Researcher: The binder covers a patch of Josephin-2 where helices, loops and strands present hydrophobic side chains alongside polar and charged ones. It is a nanobody, numbered sequentially rather than by an antibody scheme.

Target: MSEGEVFHEKQRLELCAIHALNNVLQERVFTKETADDLCKRLAPQCVVNPHRSVLGTGNYDVNVIIAALQSRDLAAVWWDKRRTVQSLCVSKVQGFILNVPSKVSLGIVSLPLRRRHWLAVRQVDGQYYNLDSKLKSPVCIGGEAELRTFLSEQLSQDVAEMLLVVGREVEEDMSWLNSDDAAK

Starting binder: EVQLVESGGGVVQPGGSLRLSCAASGFTISRSFMYWYRQAAGIERELIAYIFPFDFVGYVDSVKGRFTISRDNSENTMYLQMNSLRAEDTGLYYCARSKRLFFPGTSSDGGIDHWGQGTLVTVSS

Folding the sequences together gives this model.
């Protein structure tokens, strides 16, 4: 197998959603311009009250991520945290986009609520990598067992969320779940 | 199994108010693309409002400023507060869910995978 470079966009100008998308796809597909265009399409004439999106710059981030993946003929499956990660059929998933709390570690006083941060995880050359744009370089997680441990640890955080990046057919037939575990 | 159950419909005078509820089971409403549609007699269902994850909401022009969509994540329930009701607001009101995001205003309901049974709103003098 070719020793290909692991594509990794390090954060620029707090655009972590765009970086997570490009990192999970392993190429620069999205820019601020294309993401802004998706935001305009999400908020056409029907969103005539832009002030309802005051909380929604973060909300636009998740909806932009989902719309962006759909534009590449992919789908985002929002993981149900009530399920154990063991029920996940890892081989059917092209990558993961997690939303986790970002630490605001400058003093205890006068900081607002914790910010949300998007990060990508995917397999490259047989190994799973943490491709978080805040890292200086990709961090190897390991194989499937190490991945499941990593995902379980991230999802144990109360506000953490995970999107599975899958093909449209995998979304439709739900083959991202191990069928025996899905029944339980 | 996914279920959507609307309630809160009834008869009201013009200028009145109603609050519709959509109780959801079998999925987490806060992680779903949720919609309100209405259907007047002899007309196709029309989108009127939507709420997406992280409270991204939208409305069609005919209800803007009069209707407010919201949800209570602890009750897994979506609401539609309807104020300043008019005769043309009469119809069956449906909540709906989609697994996939589709752009509002395309009027496609091909992304809706579950519908409620509807709750009747009658605005009459």
């Amino acid at each position: 197998m070719s020793e290909g470079e692991v594509f990794h966009e390090k954060q620029r100008l707090e655009l972590c959603a765009i970086h997570a998308l490009n990192n999970v796809l392993q190429e620069r597909v999205f820019t601020k311009e294309t993401a802004d265009d998706l935001c305009k399409r999400l908020a056409p004439q029907c969103v005539v009250n832009p002030h309802r999106s005051v909380l929604g710059t973060g909300n636009y981030d998740v909806n932009v991520i989902i719309a962006a993946l759909q534009s590449r003929d992919l789908a985002a499956v929002w993981w149900d945290k009530r399920r154990t990660v063991q029920s996940l059929c890892v081989s059917k998933v092209q990558g993961f986009i997690l939303n986790v709390p970002s630490k605001v570690s400058l003093g205890i006083v006068s900081l607002p609520l914790r910010r949300r941060h998007w990060l990508a995880v995917r397999q490259v050359d047989g190994q799973y990598y943490n491709l978080d744009s805040k890292l200086k370089s990709p961090v190897c997680i390991g194989g499937e067992a190490e991945l499941r441990t990593f995902l379980s640890e991230q999802l144990s955080q109360d506000v953490a969320e995970m999107l599975l990046v899958v093909g449209r057919e995998v979304e439709e037939d739900m083959s991202w779940l191990n069928s025996d575990d899905a029944a339980k | 199994e996914v279920q959507l159950v609307e309630s809160g419909g009834g008869v009201v005078q013009p200028g009145g108010s109603l609050r519709l509820s959509c109780a959801a089971s079998g999925f987490t409403i806060s992680r779903s693309f949720m919609y309100w549609y209405r259907q007047a007699a002899g007309i196709e269902r029309e989108l009127i409002a939507y709420i997406f994850p992280f409270d991204f909401v939208g409305y069609v022009d005919s209800v803007k400023g009069r209707f407010t969509i919201s949800r209570d994540n602890s009750e897994n329930t979506m609401y539609l507060q309807m104020n300043s009701l008019r005769a043309e607001d009469t119809g069956l009101y449906y909540c709906a869910r989609s697994k996939r995001l589709f752009f509002p205003g395309t009027s496609s309901d091909g992304g809706i995978d579950h519908w409620g049974q509807g709750t009747l709103v009658t605005v009459s003098s």

Modeller: The binder's CDR1 reaches target I66, W78 and E161, CDR2 lies over L42, N63 and W78, and CDR3 spans L42 to E171. All structures and outcomes here are computed, so experiments might show something different. Each trial is compared with the baseline, the best design so far.

Researcher: How would you characterise the outcome of D55L+R100Y?

Modeller: Binder D55 has no stable contact, while R100 lies against target Q70 and R168 and forms a salt bridge with E171. Predicted binding is impaired. The variant cannot be placed reliably, so losing that bridge is only a possible cause.

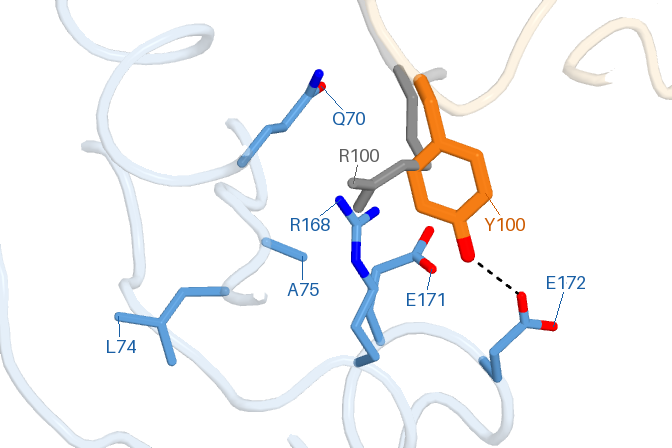
R100Y is shown near target Q70, R168 and E171, with the old side chain gray, the new one orange and target residues blue. In every panel, a dashed line is a polar contact in that particular model; the text follows the consensus of the predictions, so the two can differ.

Researcher: Should I prioritize V57F+R100H?

Modeller: Binder V57 makes no lasting contact, and R100 pairs with target E171. No, predicted binding falls. The pose is uncertain, but histidine, shorter and mostly neutral, probably replaces arginine poorly.

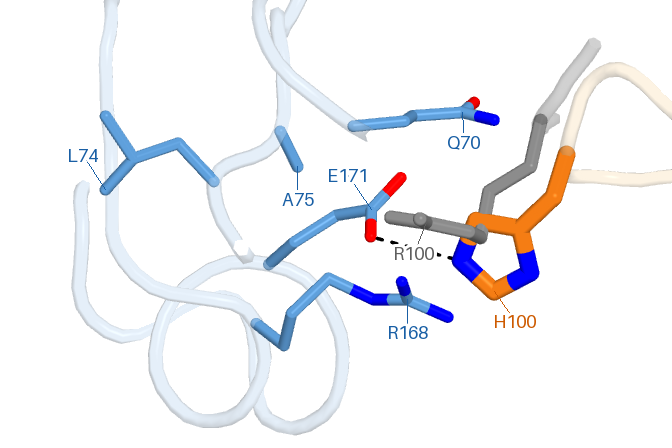
R100H is shown near target Q70, R168 and E171.

Researcher: Does K99Y+L101Y improve on the baseline?

Modeller: Binder K99 grazes target E171 and M174. Binder L101 touches target L42 and N63, and its backbone hydrogen-bonds to Q70. No, predicted binding declines. No dependable pose emerges to show whether either ring crowds the interface.

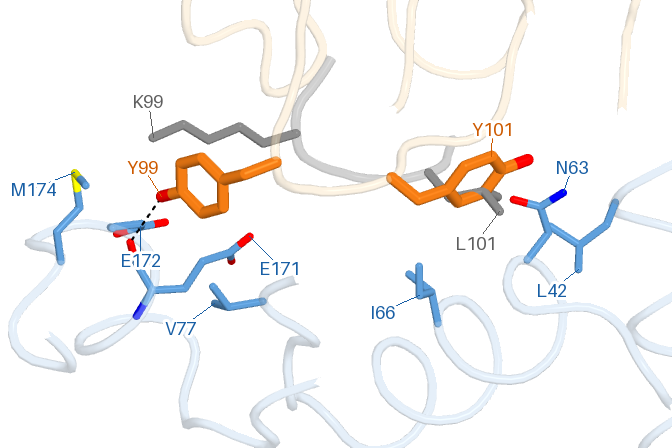
K99Y+L101Y is shown with target L42, N63, E171 and M174.

Researcher: Does F56L+L101I hold the target more tightly?

Modeller: Binder F56, in CDR2, rests on target L42 and A43, and L101, in CDR3, on L42 and N63. Seemingly yes: predicted binding is far better, and this becomes the baseline. Both positions keep their partners, while L56 adds target N63 and I101 adds target I66 and A67. Binder F52 also gains target L42. A smaller leucine and a differently branched isoleucine may fit these helices more closely, though their contributions cannot be separated.

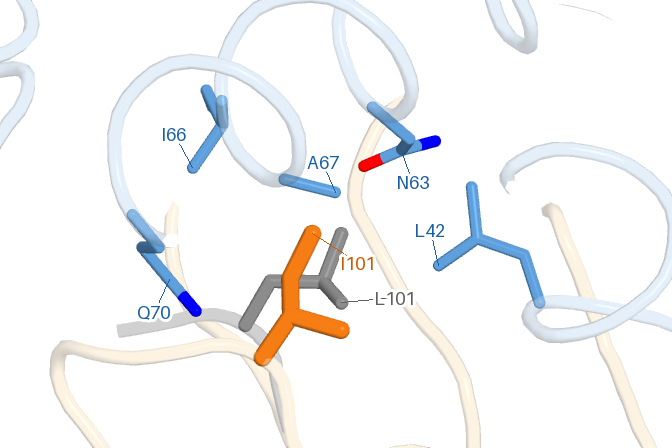
L101I is shown among target L42, N63, I66, A67 and Q70.

Researcher: Would you expect L56F+K99N to bind less well than this baseline?

Modeller: Binder L56 contacts target L42, A43 and N63, while K99 brushes Q70 and E171. Yes, much weaker binding is expected. Restoring phenylalanine may undo a close fit, but there is no trustworthy pose to confirm it.

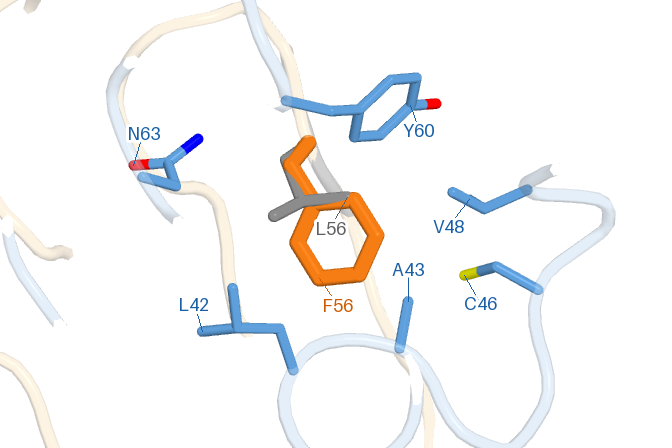
L56F is laid onto the earlier design's pose beside target L42, A43 and N63.

Researcher: I'm thinking about L56F+K99R. Worth it?

Modeller: Again, binder L56 sits against target L42, A43 and N63, and K99 hardly reaches E171. Probably not, as binding is predicted to fall. The new R99 forms a salt bridge with target E171, but F56 loses target N63. The ring's poorer fit may outweigh the added charge pair.

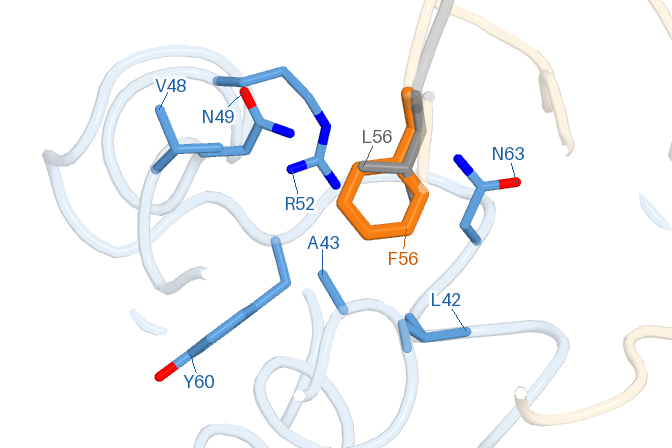
L56F is shown beside target L42, A43 and N63.

Researcher: What is the binding outcome of K99Y+R100T?

Modeller: Binder K99 skims target Q70 and E171. In this baseline, binder R100 touches target Q70 and R168 and pairs with E172. Predicted binding is greatly impaired. The variant's placement is unresolved, though removing two positive charges beside target glutamates is a plausible cost.

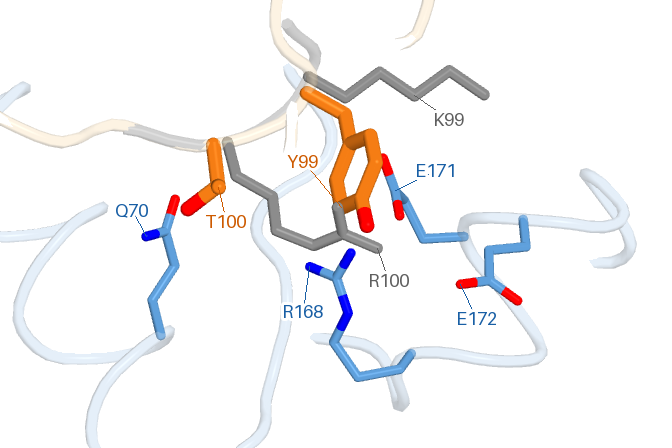
K99Y+R100T is laid onto the earlier design's pose near target Q70, R168, E171 and E172.

Researcher: Does Y50A+F103W deserve priority?

Modeller: Binder Y50, in CDR2, hydrogen-bonds to the backbone of target L42, and F103, in CDR3, covers target R41 and L42. No, predicted binding falls sharply. Alanine cannot make the tyrosine's bond, and W103 shifts to target L42, A43 and P44. Binder F52 also loses target L42, and I101 loses target I66, suggesting that one or both swaps disturb the neighbouring packing.

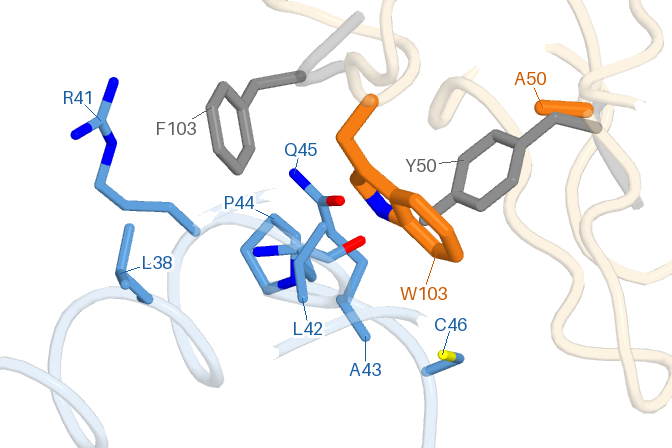
Y50A+F103W is shown with target R41, L42, A43 and P44.

Researcher: Compared with the baseline, is binding improved by F54N+R100A?

Modeller: Binder F54, in CDR2, nestles against target N59, V62 and W78, while R100 bridges to target E172. No, computed binding declines steeply. No reliable pose results, but the pair removes a hydrophobic ring and a charge, and either could matter.

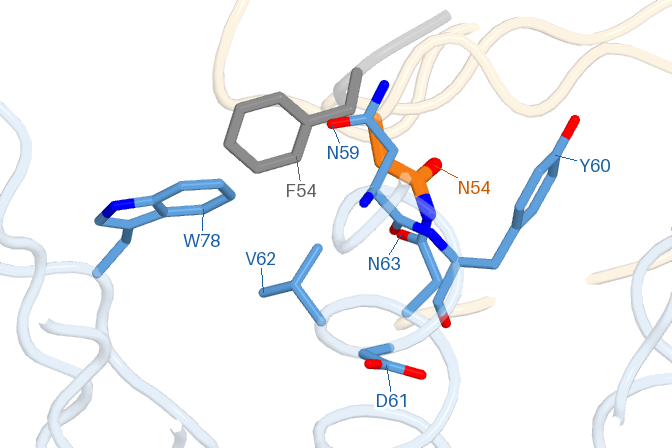
F54N is laid onto the earlier design's pose near target N59, V62 and W78.

Researcher: Does K99R+F102I tighten the grip?

Modeller: In the binder's CDR3, K99 only grazes target Q70 and E171, and F102 has no steady partner. Seemingly yes: predicted binding improves, and both swaps enter the baseline. R99 lies against target E171 and forms a salt bridge, while I102 still has no steady partner. Binder F54 gains target L55, and framework K64 hydrogen-bonds to target Q45. Arginine's longer reach is a plausible reason, although an indirect effect of I102 remains possible.

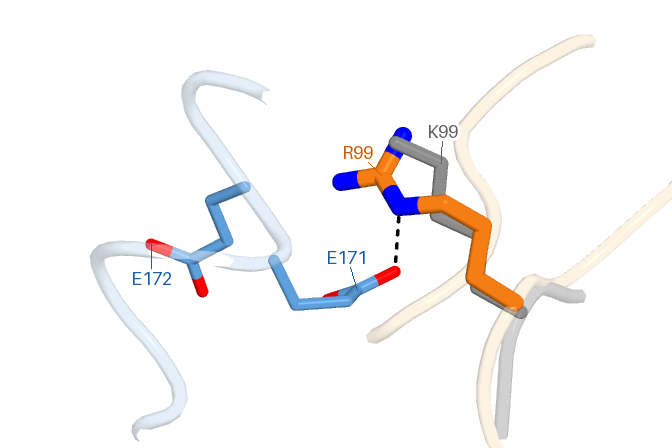
K99R is shown with target E171 and E172.

Researcher: Would one anticipate weaker binding from F33I+R100Y?

Modeller: Binder F33, in CDR1, leans on target I66, and R100 on target Q70 and R168. Yes, much weaker binding is predicted. I33 loses target I66, and Y100 keeps only Q70. Those losses seem to outweigh both a new salt bridge from binder R99 to target E172 and any relief of repulsion from target R168.

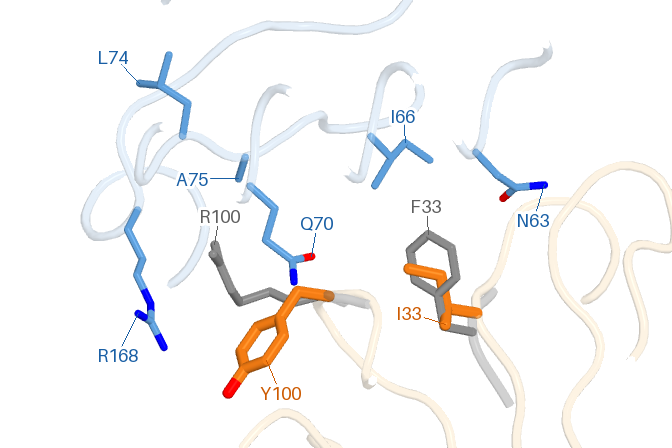
F33I+R100Y is shown with target I66, Q70 and R168.

Researcher: Is G58A+P104I worth making?

Modeller: Binder G58, in CDR2, has no stable contact, and P104, in CDR3, touches target P44. Probably yes: a gain is predicted, and this becomes the baseline. A58 lightly brushes target L42, P44 and Q45, and I104 keeps P44. Binder F52 picks up target N63, and L56 picks up target L42 and A43, while the recently gained F54 contact and K64 hydrogen bond disappear. The loops may settle better, but the contacts give no clear explanation.

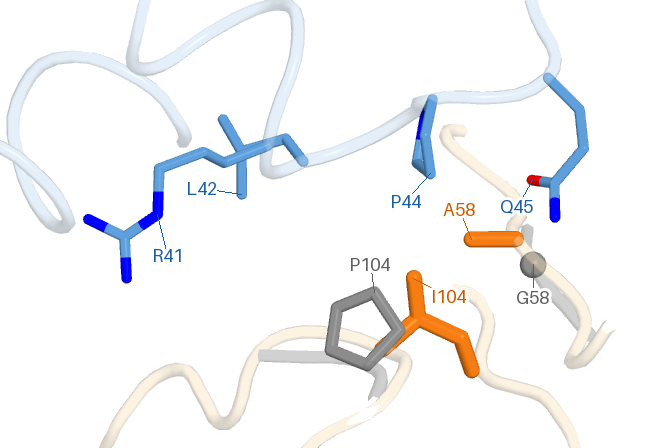
G58A+P104I is shown with target L42, P44 and Q45.

Researcher: How would you describe the effect of R31H+L56F?

Modeller: Binder R31, in CDR1, lies on target W78, hydrogen-bonds to the W79 backbone and pairs with E161. Binder L56 touches target L42, A43, H51 and N63. Predicted binding is severely impaired. H31 retains only target W78, and F56 again loses N63. Among other losses, binder Y59 gives up its backbone bond to target Q45, and R100 its bridge to target E171. Both swaps plausibly contribute.

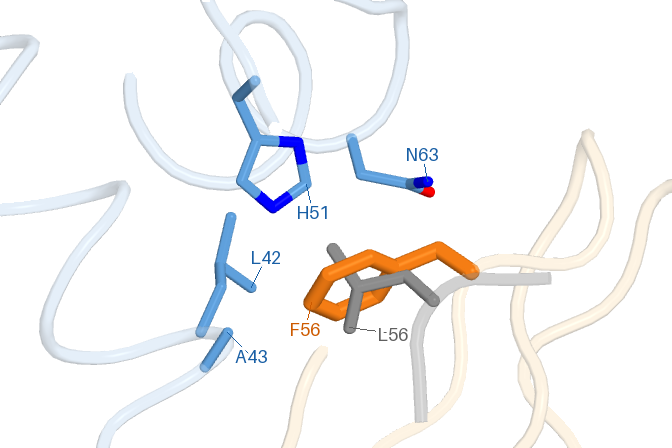
L56F is shown among target L42, A43, H51 and N63.

Researcher: Should F33W+P53D be a priority?

Modeller: Binder F33 contacts target I66. Binder P53, in CDR2, rests on target W78 and bonds through its backbone to N63. No, predicted binding drops a long way. W33 keeps target I66, and D53 keeps the backbone bond but trades target W78 for V62. Binder R31 also loses its bond to target W79. A carboxylate probably suits this hydrophobic spot poorly, and losing proline may loosen the loop, though tryptophan's bulk could also matter.

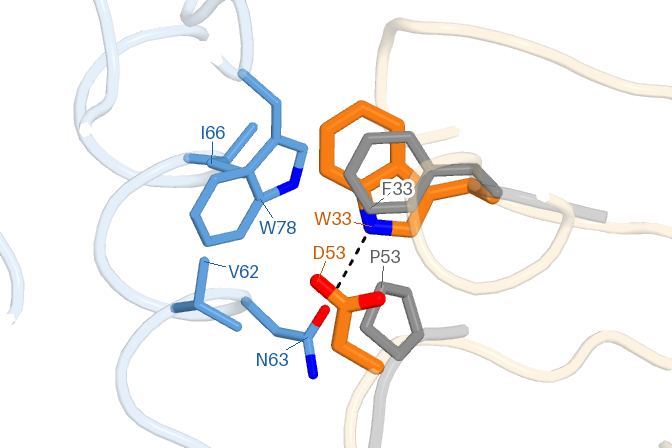
F33W+P53D is shown with target V62, N63, I66 and W78.

Researcher: Does F33Y+R99K bind better than the baseline?

Modeller: Binder F33 meets target I66, and R99 pairs with target E171. No, modelled binding declines. Y33 preserves its contact, but K99 scarcely reaches the glutamate, and binder R100 loses its bridge to target E172 while gaining Q70. Weaker charge pairing is the likelier cause, although the added hydroxyl is not tested alone.

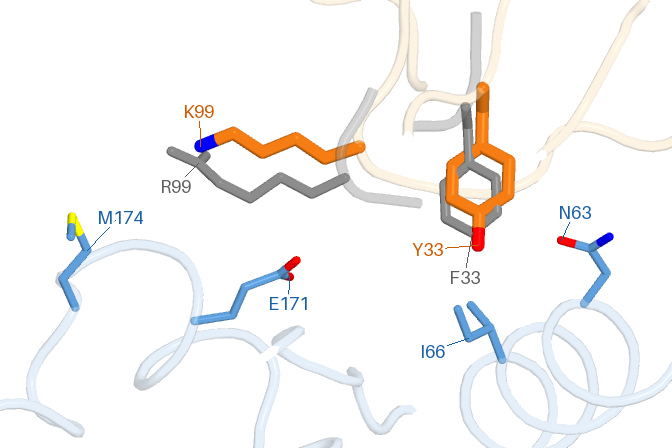
F33Y+R99K is shown with target N63, I66 and E171.

Researcher: Does R31N+R100N hold on more firmly?

Modeller: Binder R31 engages target W78, W79 and E161, while R100 touches target R168 and bridges to E171 and E172. Seemingly not: its predicted grip loosens greatly. N31 merely grazes target W78, and N100 contacts Q70. Short, neutral asparagines apparently cannot make up for the lost salt bridges.

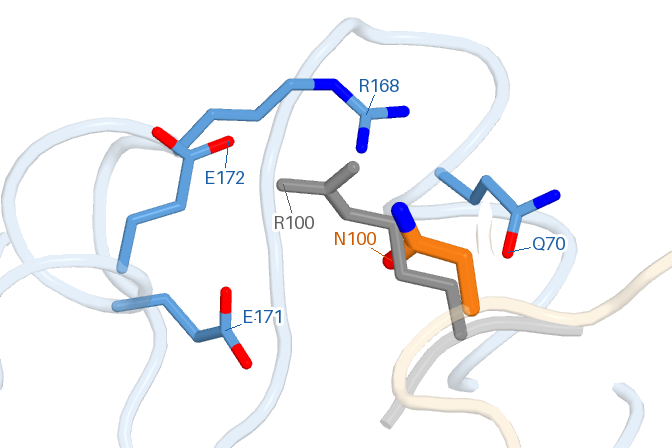
R100N is shown near target Q70, R168, E171 and E172.

Researcher: Would you expect R100Y+I104E to bind less well?

Modeller: Binder R100 pairs with target E171 and E172, and I104 rests on target P44. Yes, far weaker binding is expected. Y100 touches target Q70 and R168 without salt bridges, and E104 hardly meets P44. Lost charge pairing and lost hydrophobic contact probably both count.

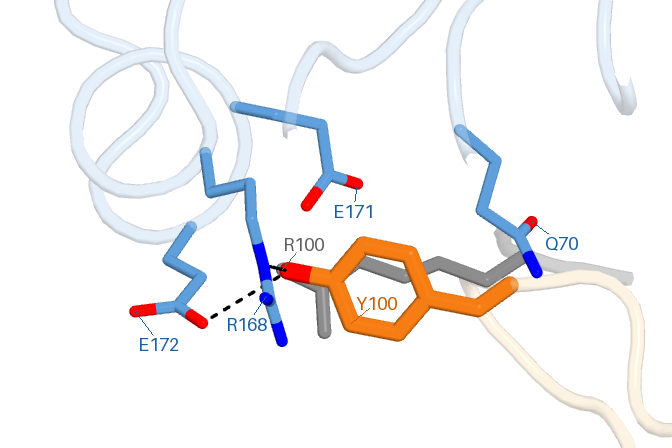
R100Y is shown beside target Q70, R168, E171 and E172.

Researcher: Which design comes out best overall?

Modeller: The one carrying F56L+G58A+K99R+L101I+F102I+P104I. Its interface is confidently modelled, and its predicted binding is far better than the starting binder's.

Final binder: EVQLVESGGGVVQPGGSLRLSCAASGFTISRSFMYWYRQAAGIERELIAYIFPFDLVAYVDSVKGRFTISRDNSENTMYLQMNSLRAEDTGLYYCARSRRIIFIGTSSDGGIDHWGQGTLVTVSS

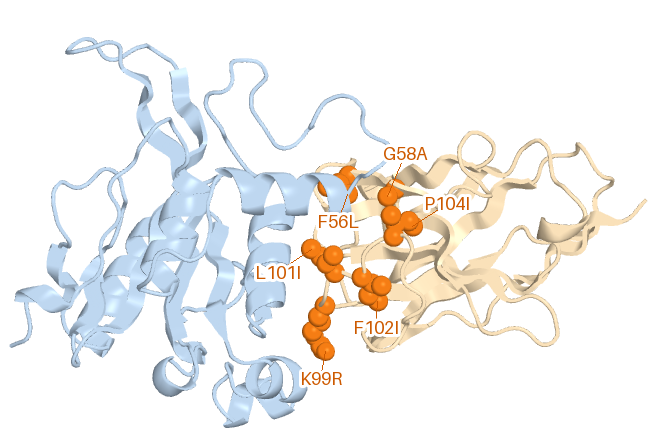
The whole final complex is shown with the target pale blue, the binder pale orange and the side chains that differ from the start as orange spheres.

Researcher: What does this target want from a binder?

Modeller: The predictions favor closely fitted hydrophobic side chains around target L42, N63, I66 and A67: leucine at binder 56 and isoleucine at 101, supported by F33, F52, F103 and the hydrogen bond from Y50. They also favor keeping binder P53 and F54 by target W78 and V62, with alanine at 58 and isoleucine at 104 near target P44.

Around that packing, they favor arginine at binder 31 for target W78, W79 and E161, and at 99 and 100 for target E171 and E172, despite the nearby positive charge of target R168.

They argue against replacing those arginines, restoring phenylalanine at binder 56, or putting acidic side chains at 53 or 104. Because the swaps come in pairs, each preference at a single position remains an inference.